The target is a SET domain-containing protein from Saprolegniaceae.

Target sequence: MREDWPSPEVPYLAQNDVCCELTAPTTADDVPSEAPRPPYRVRIARITDPAHPAHNEFGLFAAEPIPAHAFVLNYIGRVHLQSTYPDSDYAVTYYGAFAIDATDAGNEARFINDYRNIGPRPNVAFDTYKEARSDGDVSRIHVGVYSLNKPIAEGEEILGNYGRAYWRARGVKGYLGPDWDDDWD

Starting minibinder: QNKDEEIMVEDFMYALRNPERQEKFLEMVKELAEFFKNNPPLANNEEVREIIKEYQKLADYIKKTKGEVEIYKKMSKKELLEIAKEVLQ

A model of the two together, with the target as the first chain:
């Protein structure tokens, strides 16, 4: 658990909970000796601006400059079917009918606020990737948080877009054109 | 449950009409099956297993089309739904 973890009732996870293995978080000992550079440092901080939609709650901030197009951290939580908690405020699309949900357990990424009513655009995106491991099994699927086409300055709030319906609707319209329901032409 | 099936069936119907979406659908099904095989608690969950089986049935149907989309582009949503229902029987 991080020293600055503000939610003692929500266990900190170092990896997604896909089974009943709720043990100690993944440590540096689990990282290969030739692993990529460490994730960028982030800071969980209480929001003090009364105009901010999450006033008196928490946000996630860059604790050092983050370059454009960089992997920042994983979005960690419990994997479940999207129908299990359809109204969750802490769920991101995982893969197909599945979601990663940080309501009951997760990591720093759960404190990323939606950009709406805070800034003009998000500065990170959520995207699925497949982890390659030294044991040769590449089946581990993750949701990563990636900076977009501009750097994030030290002290800047990390802002995402939690419009899961928004992304799905855009993908749906892109498949079928303007309207799916009654106009298939 | 019904919502999970709707998502799966919608993705399938879109894939029938678009070769690029067919390739993405087949890749997704393969990766989901591998992921859940390597995670026994999820692989042993009956609801999850059923969803994966259904994805696999739909993927098998798409493989049989051999990428041919022109027939399905002419079909109504109702006709494509009937195909999905028959495949999932």

All structures and outcomes here are computed predictions, not measurements.

## Met13Lys/Glu31Asp

If the binder carried Met13Lys/Glu31Asp, would its predicted binding get stronger? Yes, much stronger. The starting design has no reliable placement on the target, but here Asp31 on helix 2 hydrogen-bonds to target Tyr95 and forms a salt bridge with target Lys130. Lys13 on helix 1 makes no lasting contact, so Asp31 looks the likelier cause, though the swaps are not separated. This mutant becomes the parent, the design that further swaps build on and are compared with.

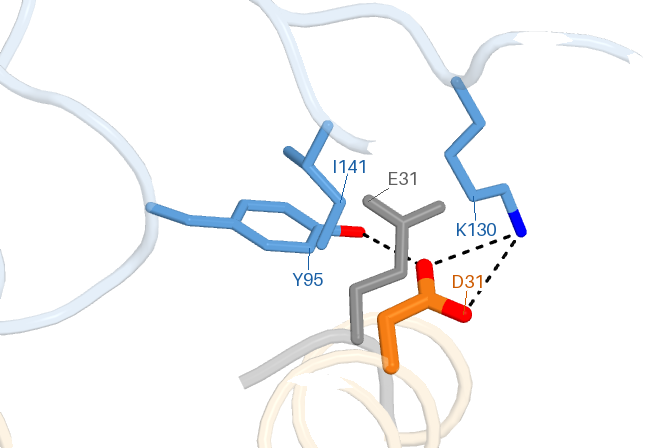
Glu31Asp beside target Tyr95, Lys130 and Ile141, with the old side chain gray, the new one orange and target residues blue. The close-ups each come from a single predicted structure, whose polar contacts are dashed; some don't hold up in repeat predictions, and the text doesn't count them.

## Asp11Lys/Phe35Val

Does Asp11Lys/Phe35Val make the binder bind better? No, it is predicted to bind far worse. On helix 2, Phe35 rests against target Val18 and Tyr94, whereas the smaller valine meets Ile141. On helix 1, position 11 reverses charge and trades a graze of target Gly96 for Trp180. The binder shifts and loses other contacts too, and either swap could be responsible.

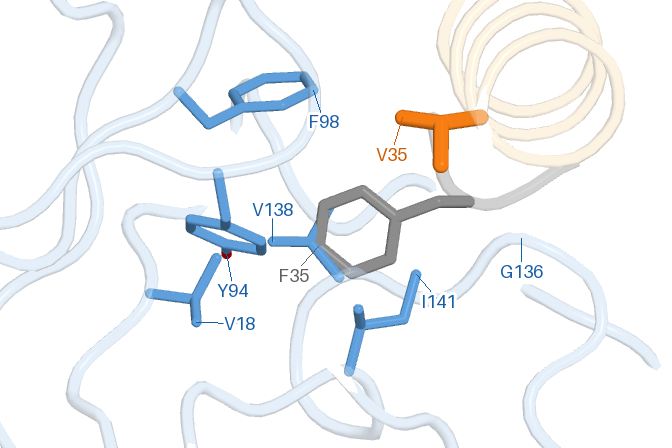
Phe35Val among target residues including Val18, Tyr94 and Ile141.

## Gln1Met

What is the verdict on Gln1Met: tighter, looser or the same? Tighter, by prediction. Neither side chain holds on to the target from this loop at the start of the binder. The binder settles differently, but the contacts don't explain the gain. Met1 carries forward in the new parent.

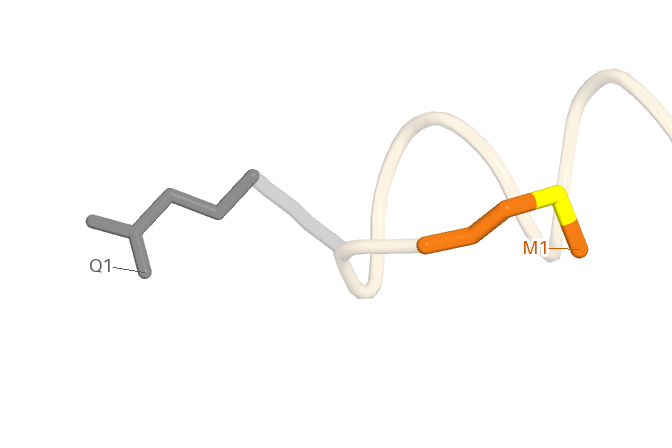
Gln1Met, with the old binder laid onto the new pose and no target residue near enough to draw.

## Glu27Trp

True or false: Glu27Trp strengthens binding? False; predicted binding gets much weaker. Glu27 on helix 2 forms a salt bridge with target Lys130, while tryptophan only brushes that lysine and Tyr95. A large neutral ring seems a poor substitute for the charge pair.

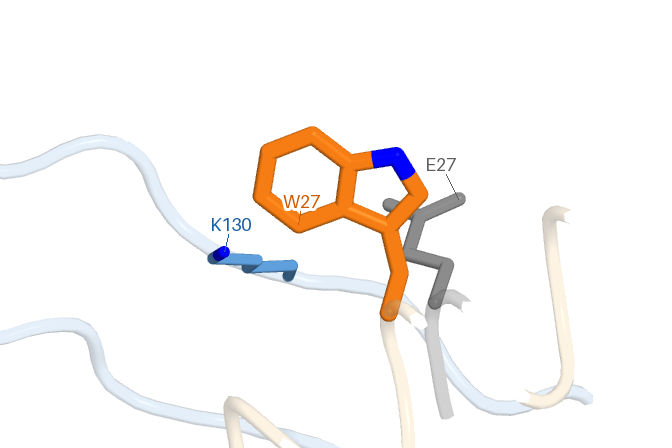
Glu27Trp next to target Lys130.

## Pro41Leu

Would Pro41Leu give the binder a stronger hold? No, it is expected to weaken instead. Both residues lie against target Cys19, so the contacts offer little explanation. Proline's restricted backbone may help shape this part of binder helix 3.

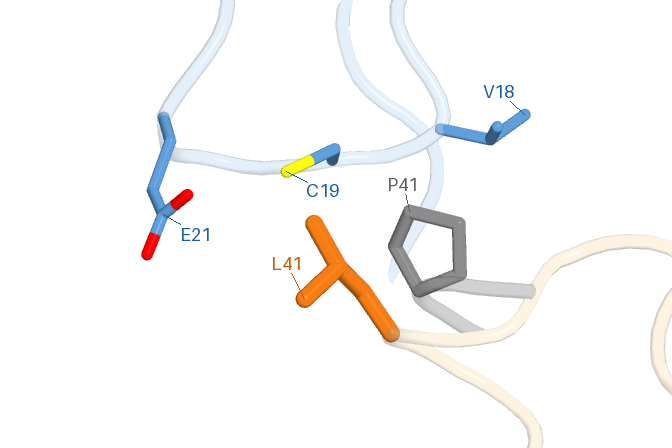
Pro41Leu near target Val18, Cys19 and Glu21.

## Arg17Val

Does Arg17Val improve binding? No, modelled binding stays about the same. Arg17 on helix 1 leans on target Trp184; valine gives that up, and the binder shifts. The contact appears dispensable, but with nothing gained the parent stays.

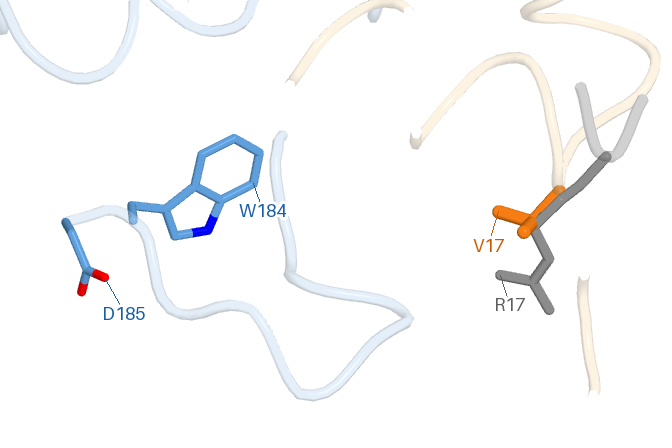
Arg17Val beside target Trp184 and Asp185.

## Lys13Ala/Met28Leu

Is binding tighter, looser or the same with Lys13Ala/Met28Leu? About the same, as computed. In the current parent Lys13 reaches target Trp184, which alanine does not. On helix 2, Leu28 keeps methionine's contact with target Tyr95 but misses Gly96.

Meanwhile, binder Glu34 gains a hydrogen bond to the backbone of target Val138 and comes up against the like-charged Asp137. Gains and losses may cancel, and neither swap is kept.

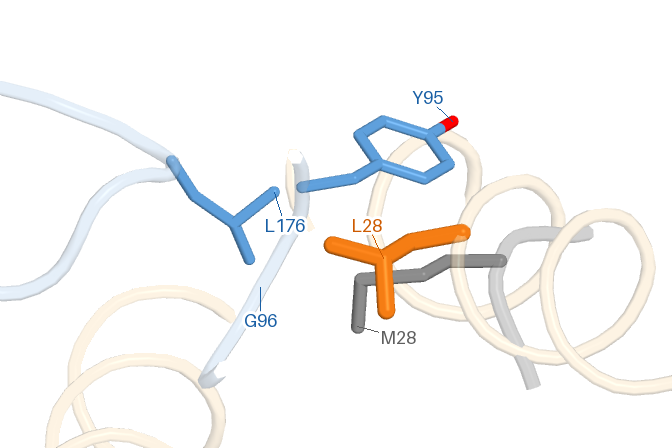
Met28Leu with target Tyr95, Gly96 and Leu176.

## Asp31Pro

True or false: Asp31Pro tightens binding? False; the prediction is far weaker binding. The parent's Asp31 engages target Tyr95 and Lys130, and with proline the binder has no dependable placement. Proline can supply neither the side-chain hydrogen bond nor the salt bridge, and it probably distorts helix 2 as well.

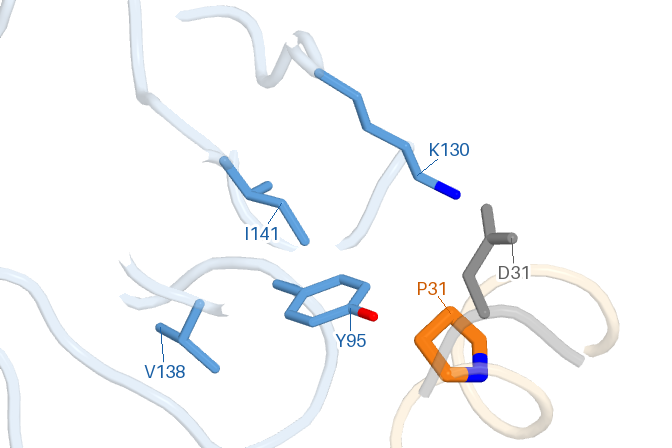
Asp31Pro with target Tyr95, Lys130, Val138 and Ile141.

## Leu32Val

If the binder carried Leu32Val, would it bind more strongly? No, predicted binding weakens. Leu32 on helix 2 touches the rings of target Tyr95 and Phe98, while valine here meets only Tyr95. The binder moves, and its Asn39 leaves target Val18. Valine is shorter and less comfortable in a helix, either of which could matter.

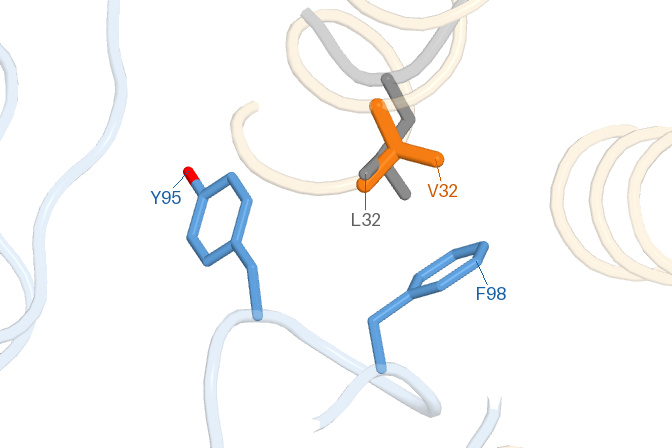
Leu32Val beside target Tyr95 and Phe98.

## Ile51Met

Does Ile51Met help the binder hold on? No, computed binding hardly changes. Ile51 on helix 4 skims target Leu81 and Phe98, and methionine sits more fully against Leu81. Either hydrophobic side chain seems adequate, and the parent keeps isoleucine.

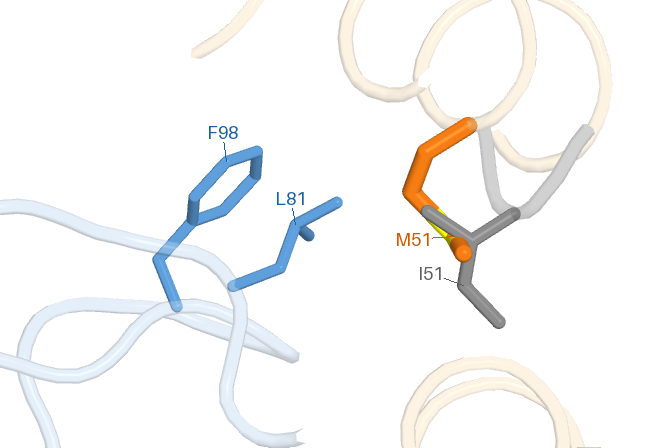
Ile51Met near target Leu81 and Phe98.

## Met28Lys

Tighter, looser or the same with Met28Lys? Looser, in the prediction. Lysine keeps target Tyr95 but loses Gly96. The binder also shifts, parting its Leu42 from target Val18 and its Lys77 from target Trp184. The earlier mutant with Leu28 loses Gly96 at no overall cost, so the likelier problem is a charge in a largely nonpolar spot.

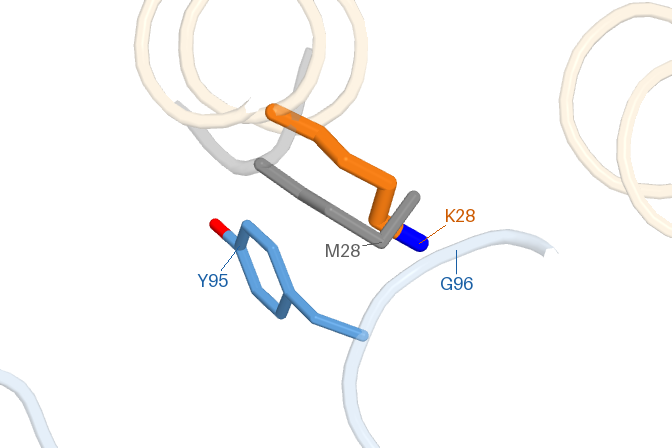
Met28Lys beside target Tyr95 and Gly96.

## Phe36Met

True or false: Phe36Met strengthens binding? False; predicted binding is essentially unchanged. Phe36 on helix 2 lies against target Phe98, whereas methionine finds no regular partner, and binder Asp31 loses its packing against target Lys130. The contact between the two rings is apparently not essential.

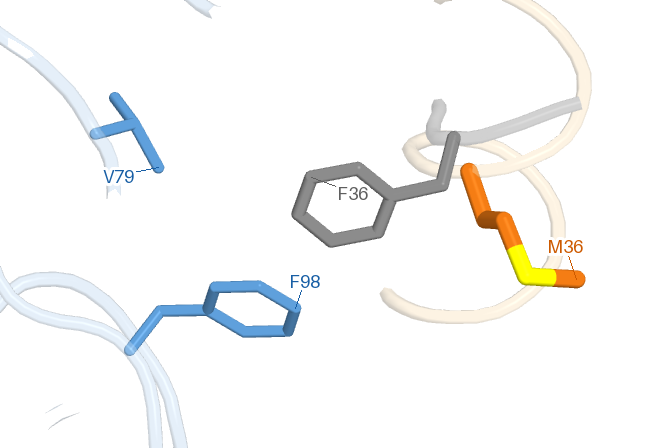
Phe36Met with target Val79 and Phe98.

## Tyr55Met

Would binding get stronger with Tyr55Met? No, it is predicted to weaken sharply. Tyr55 on helix 4 rests on target Ala97 and hydrogen-bonds to its backbone. With methionine, which has neither ring nor hydroxyl, the binder can no longer be placed with confidence. That suggests the tyrosine is an anchor.

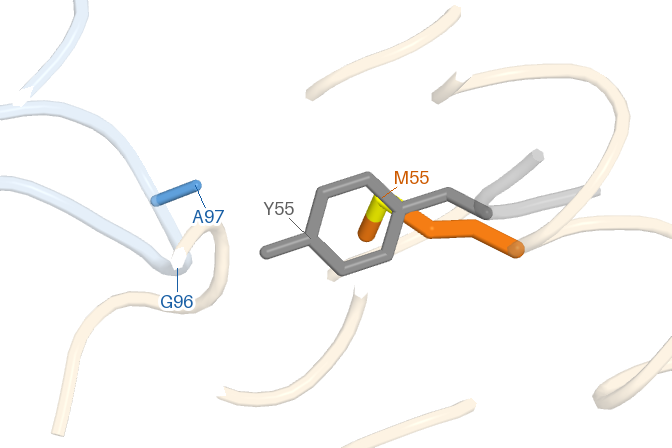
Tyr55Met near target Gly96 and Ala97, with the mutant laid onto the parent's pose.

## Phe36Val

Does Phe36Val make the binder bind better? Yes, predicted binding goes up. Valine only grazes target Phe98, where phenylalanine sits against it, but binder Met28 now reaches target Leu176 and binder Pro41 meets target Val18. Since methionine at position 36 brings no gain, valine's compact shape may be what lets the neighboring surfaces fit better. This mutant becomes the parent.

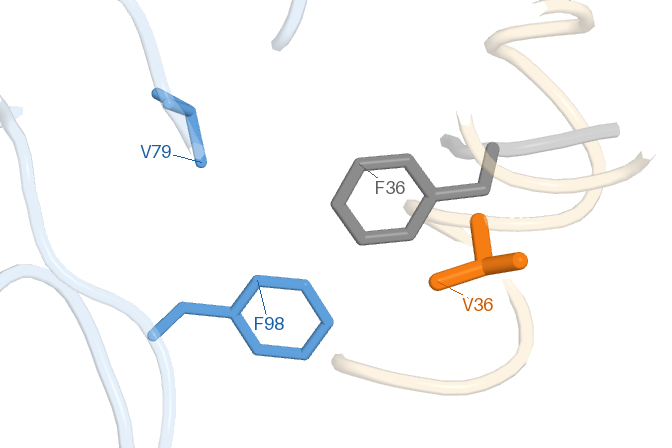
Phe36Val with target Val79 and Phe98.

## Arg17Ala

What is the verdict on Arg17Ala: tighter, looser or the same? Much the same, as modelled. In this parent, Arg17 touches target Trp184 and forms a salt bridge with Asp185. Alanine loses both, and binder Asp11 drops its hydrogen bonds to the backbone of target Tyr175 and Leu176. As with valine, the arginine looks optional, though the contacts don't explain why these losses cost so little.

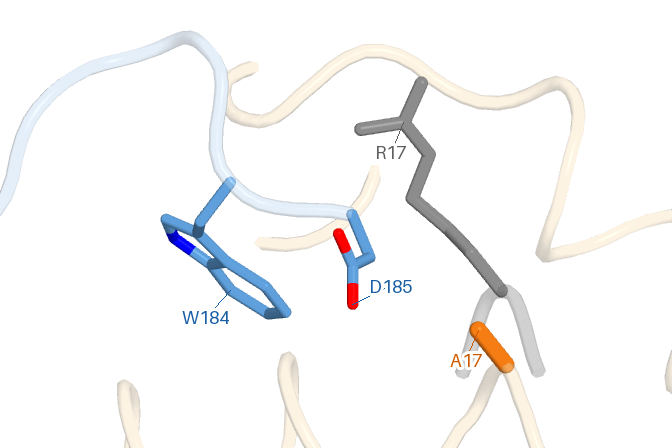
Arg17Ala beside target Trp184 and Asp185.

## Glu10Arg

True or false: Glu10Arg improves binding? False; computed binding stays roughly level. Glu10 on helix 1 has only glancing contact with target Gly174 and Trp184. Arginine lands near the like-charged target Arg168, and binder Asp11 loses contacts with target Gly174 and Tyr175. This part of the interface seems forgiving.

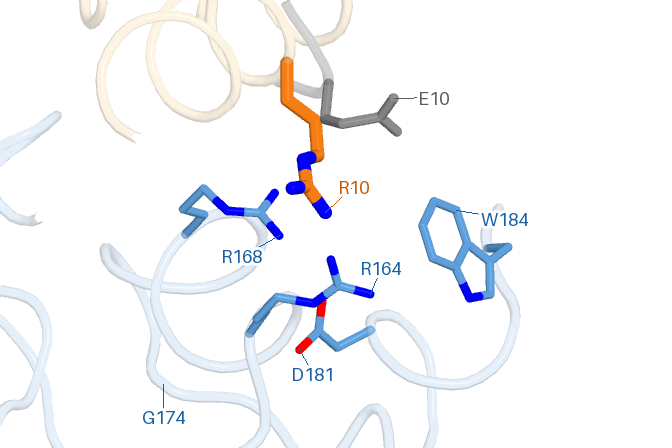
Glu10Arg among target residues including Arg168, Gly174 and Trp184.

## Leu32Val/Glu34Asp

If the binder carried Leu32Val/Glu34Asp, would its hold strengthen? No, it is expected to weaken. This time valine keeps both of leucine's target partners, Tyr95 and Phe98, while position 34, also on helix 2, has no persistent contact before or after. Val32 is the natural suspect because it hurts on its own, but losing Phe98 cannot be the explanation here, and Asp34 may contribute.

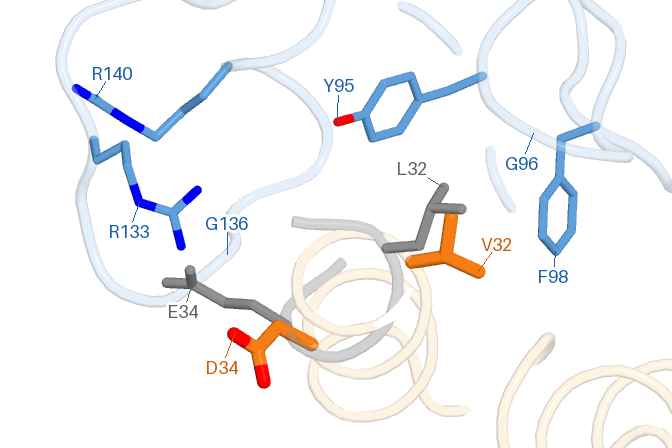
Leu32Val/Glu34Asp with target residues including Tyr95, Phe98 and Arg133.

## Tyr14Ile

Does Tyr14Ile give better binding? No, predicted binding is far worse. Tyr14 on helix 1 spreads across target Leu176, Gly177, Pro178 and Trp184, and with isoleucine no convincing bound arrangement emerges. A smaller, branched side chain probably cannot cover that surface as a flat ring does.

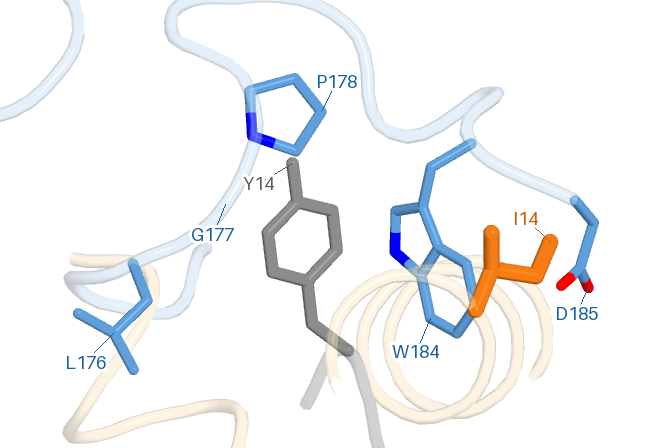
Tyr14Ile near target Leu176, Gly177, Pro178 and Trp184, with the mutant laid onto the parent's pose.

## What this target wants

The best design in the series carries Gln1Met/Met13Lys/Glu31Asp/Phe36Val and is predicted to bind far better than the start, with a confidently modelled interface.

Its sequence: MNKDEEIMVEDFKYALRNPERQEKFLEMVKDLAEFVKNNPPLANNEEVREIIKEYQKLADYIKKTKGEVEIYKKMSKKELLEIAKEVLQ

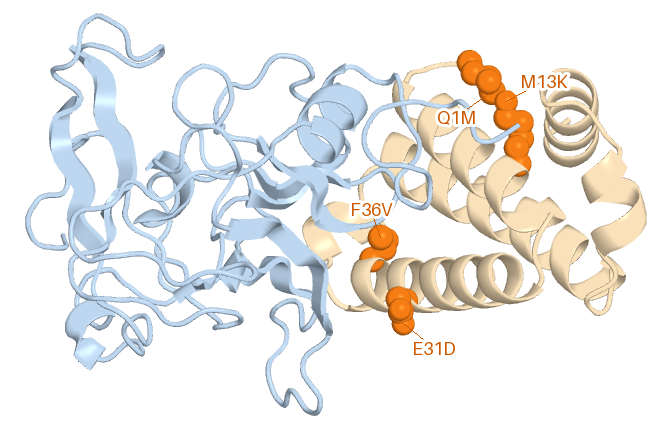
The whole final complex, with the target pale blue, the binder pale orange and side chains that differ from the start as orange spheres.

The predictions favor acidic side chains at binder positions 27 and 31, both paired with target Lys130, with Asp31 also hydrogen-bonding to target Tyr95. They also favor two binder tyrosines: Tyr14 against the target loop bearing Leu176 and Trp184, and Tyr55 at the backbone of target Ala97.

Along helix 2, the preference is for hydrophobic side chains of particular shapes: methionine or perhaps leucine at 28, leucine at 32 against target Tyr95 and Phe98, and a compact valine at 36. Binder Phe35, covering target Val18, Val79 and Tyr94, looks worth keeping, although it is only changed together with Asp11. Pro41 and Met1 are favored for reasons the contacts leave open, while binder positions 10, 17 and 51 tolerate the swaps tried.

For predicted binding, the changes to avoid in the binder are trading either tyrosine for a nonaromatic side chain, removing the acids that face target Lys130, putting lysine at 28 and shortening Leu32 to valine.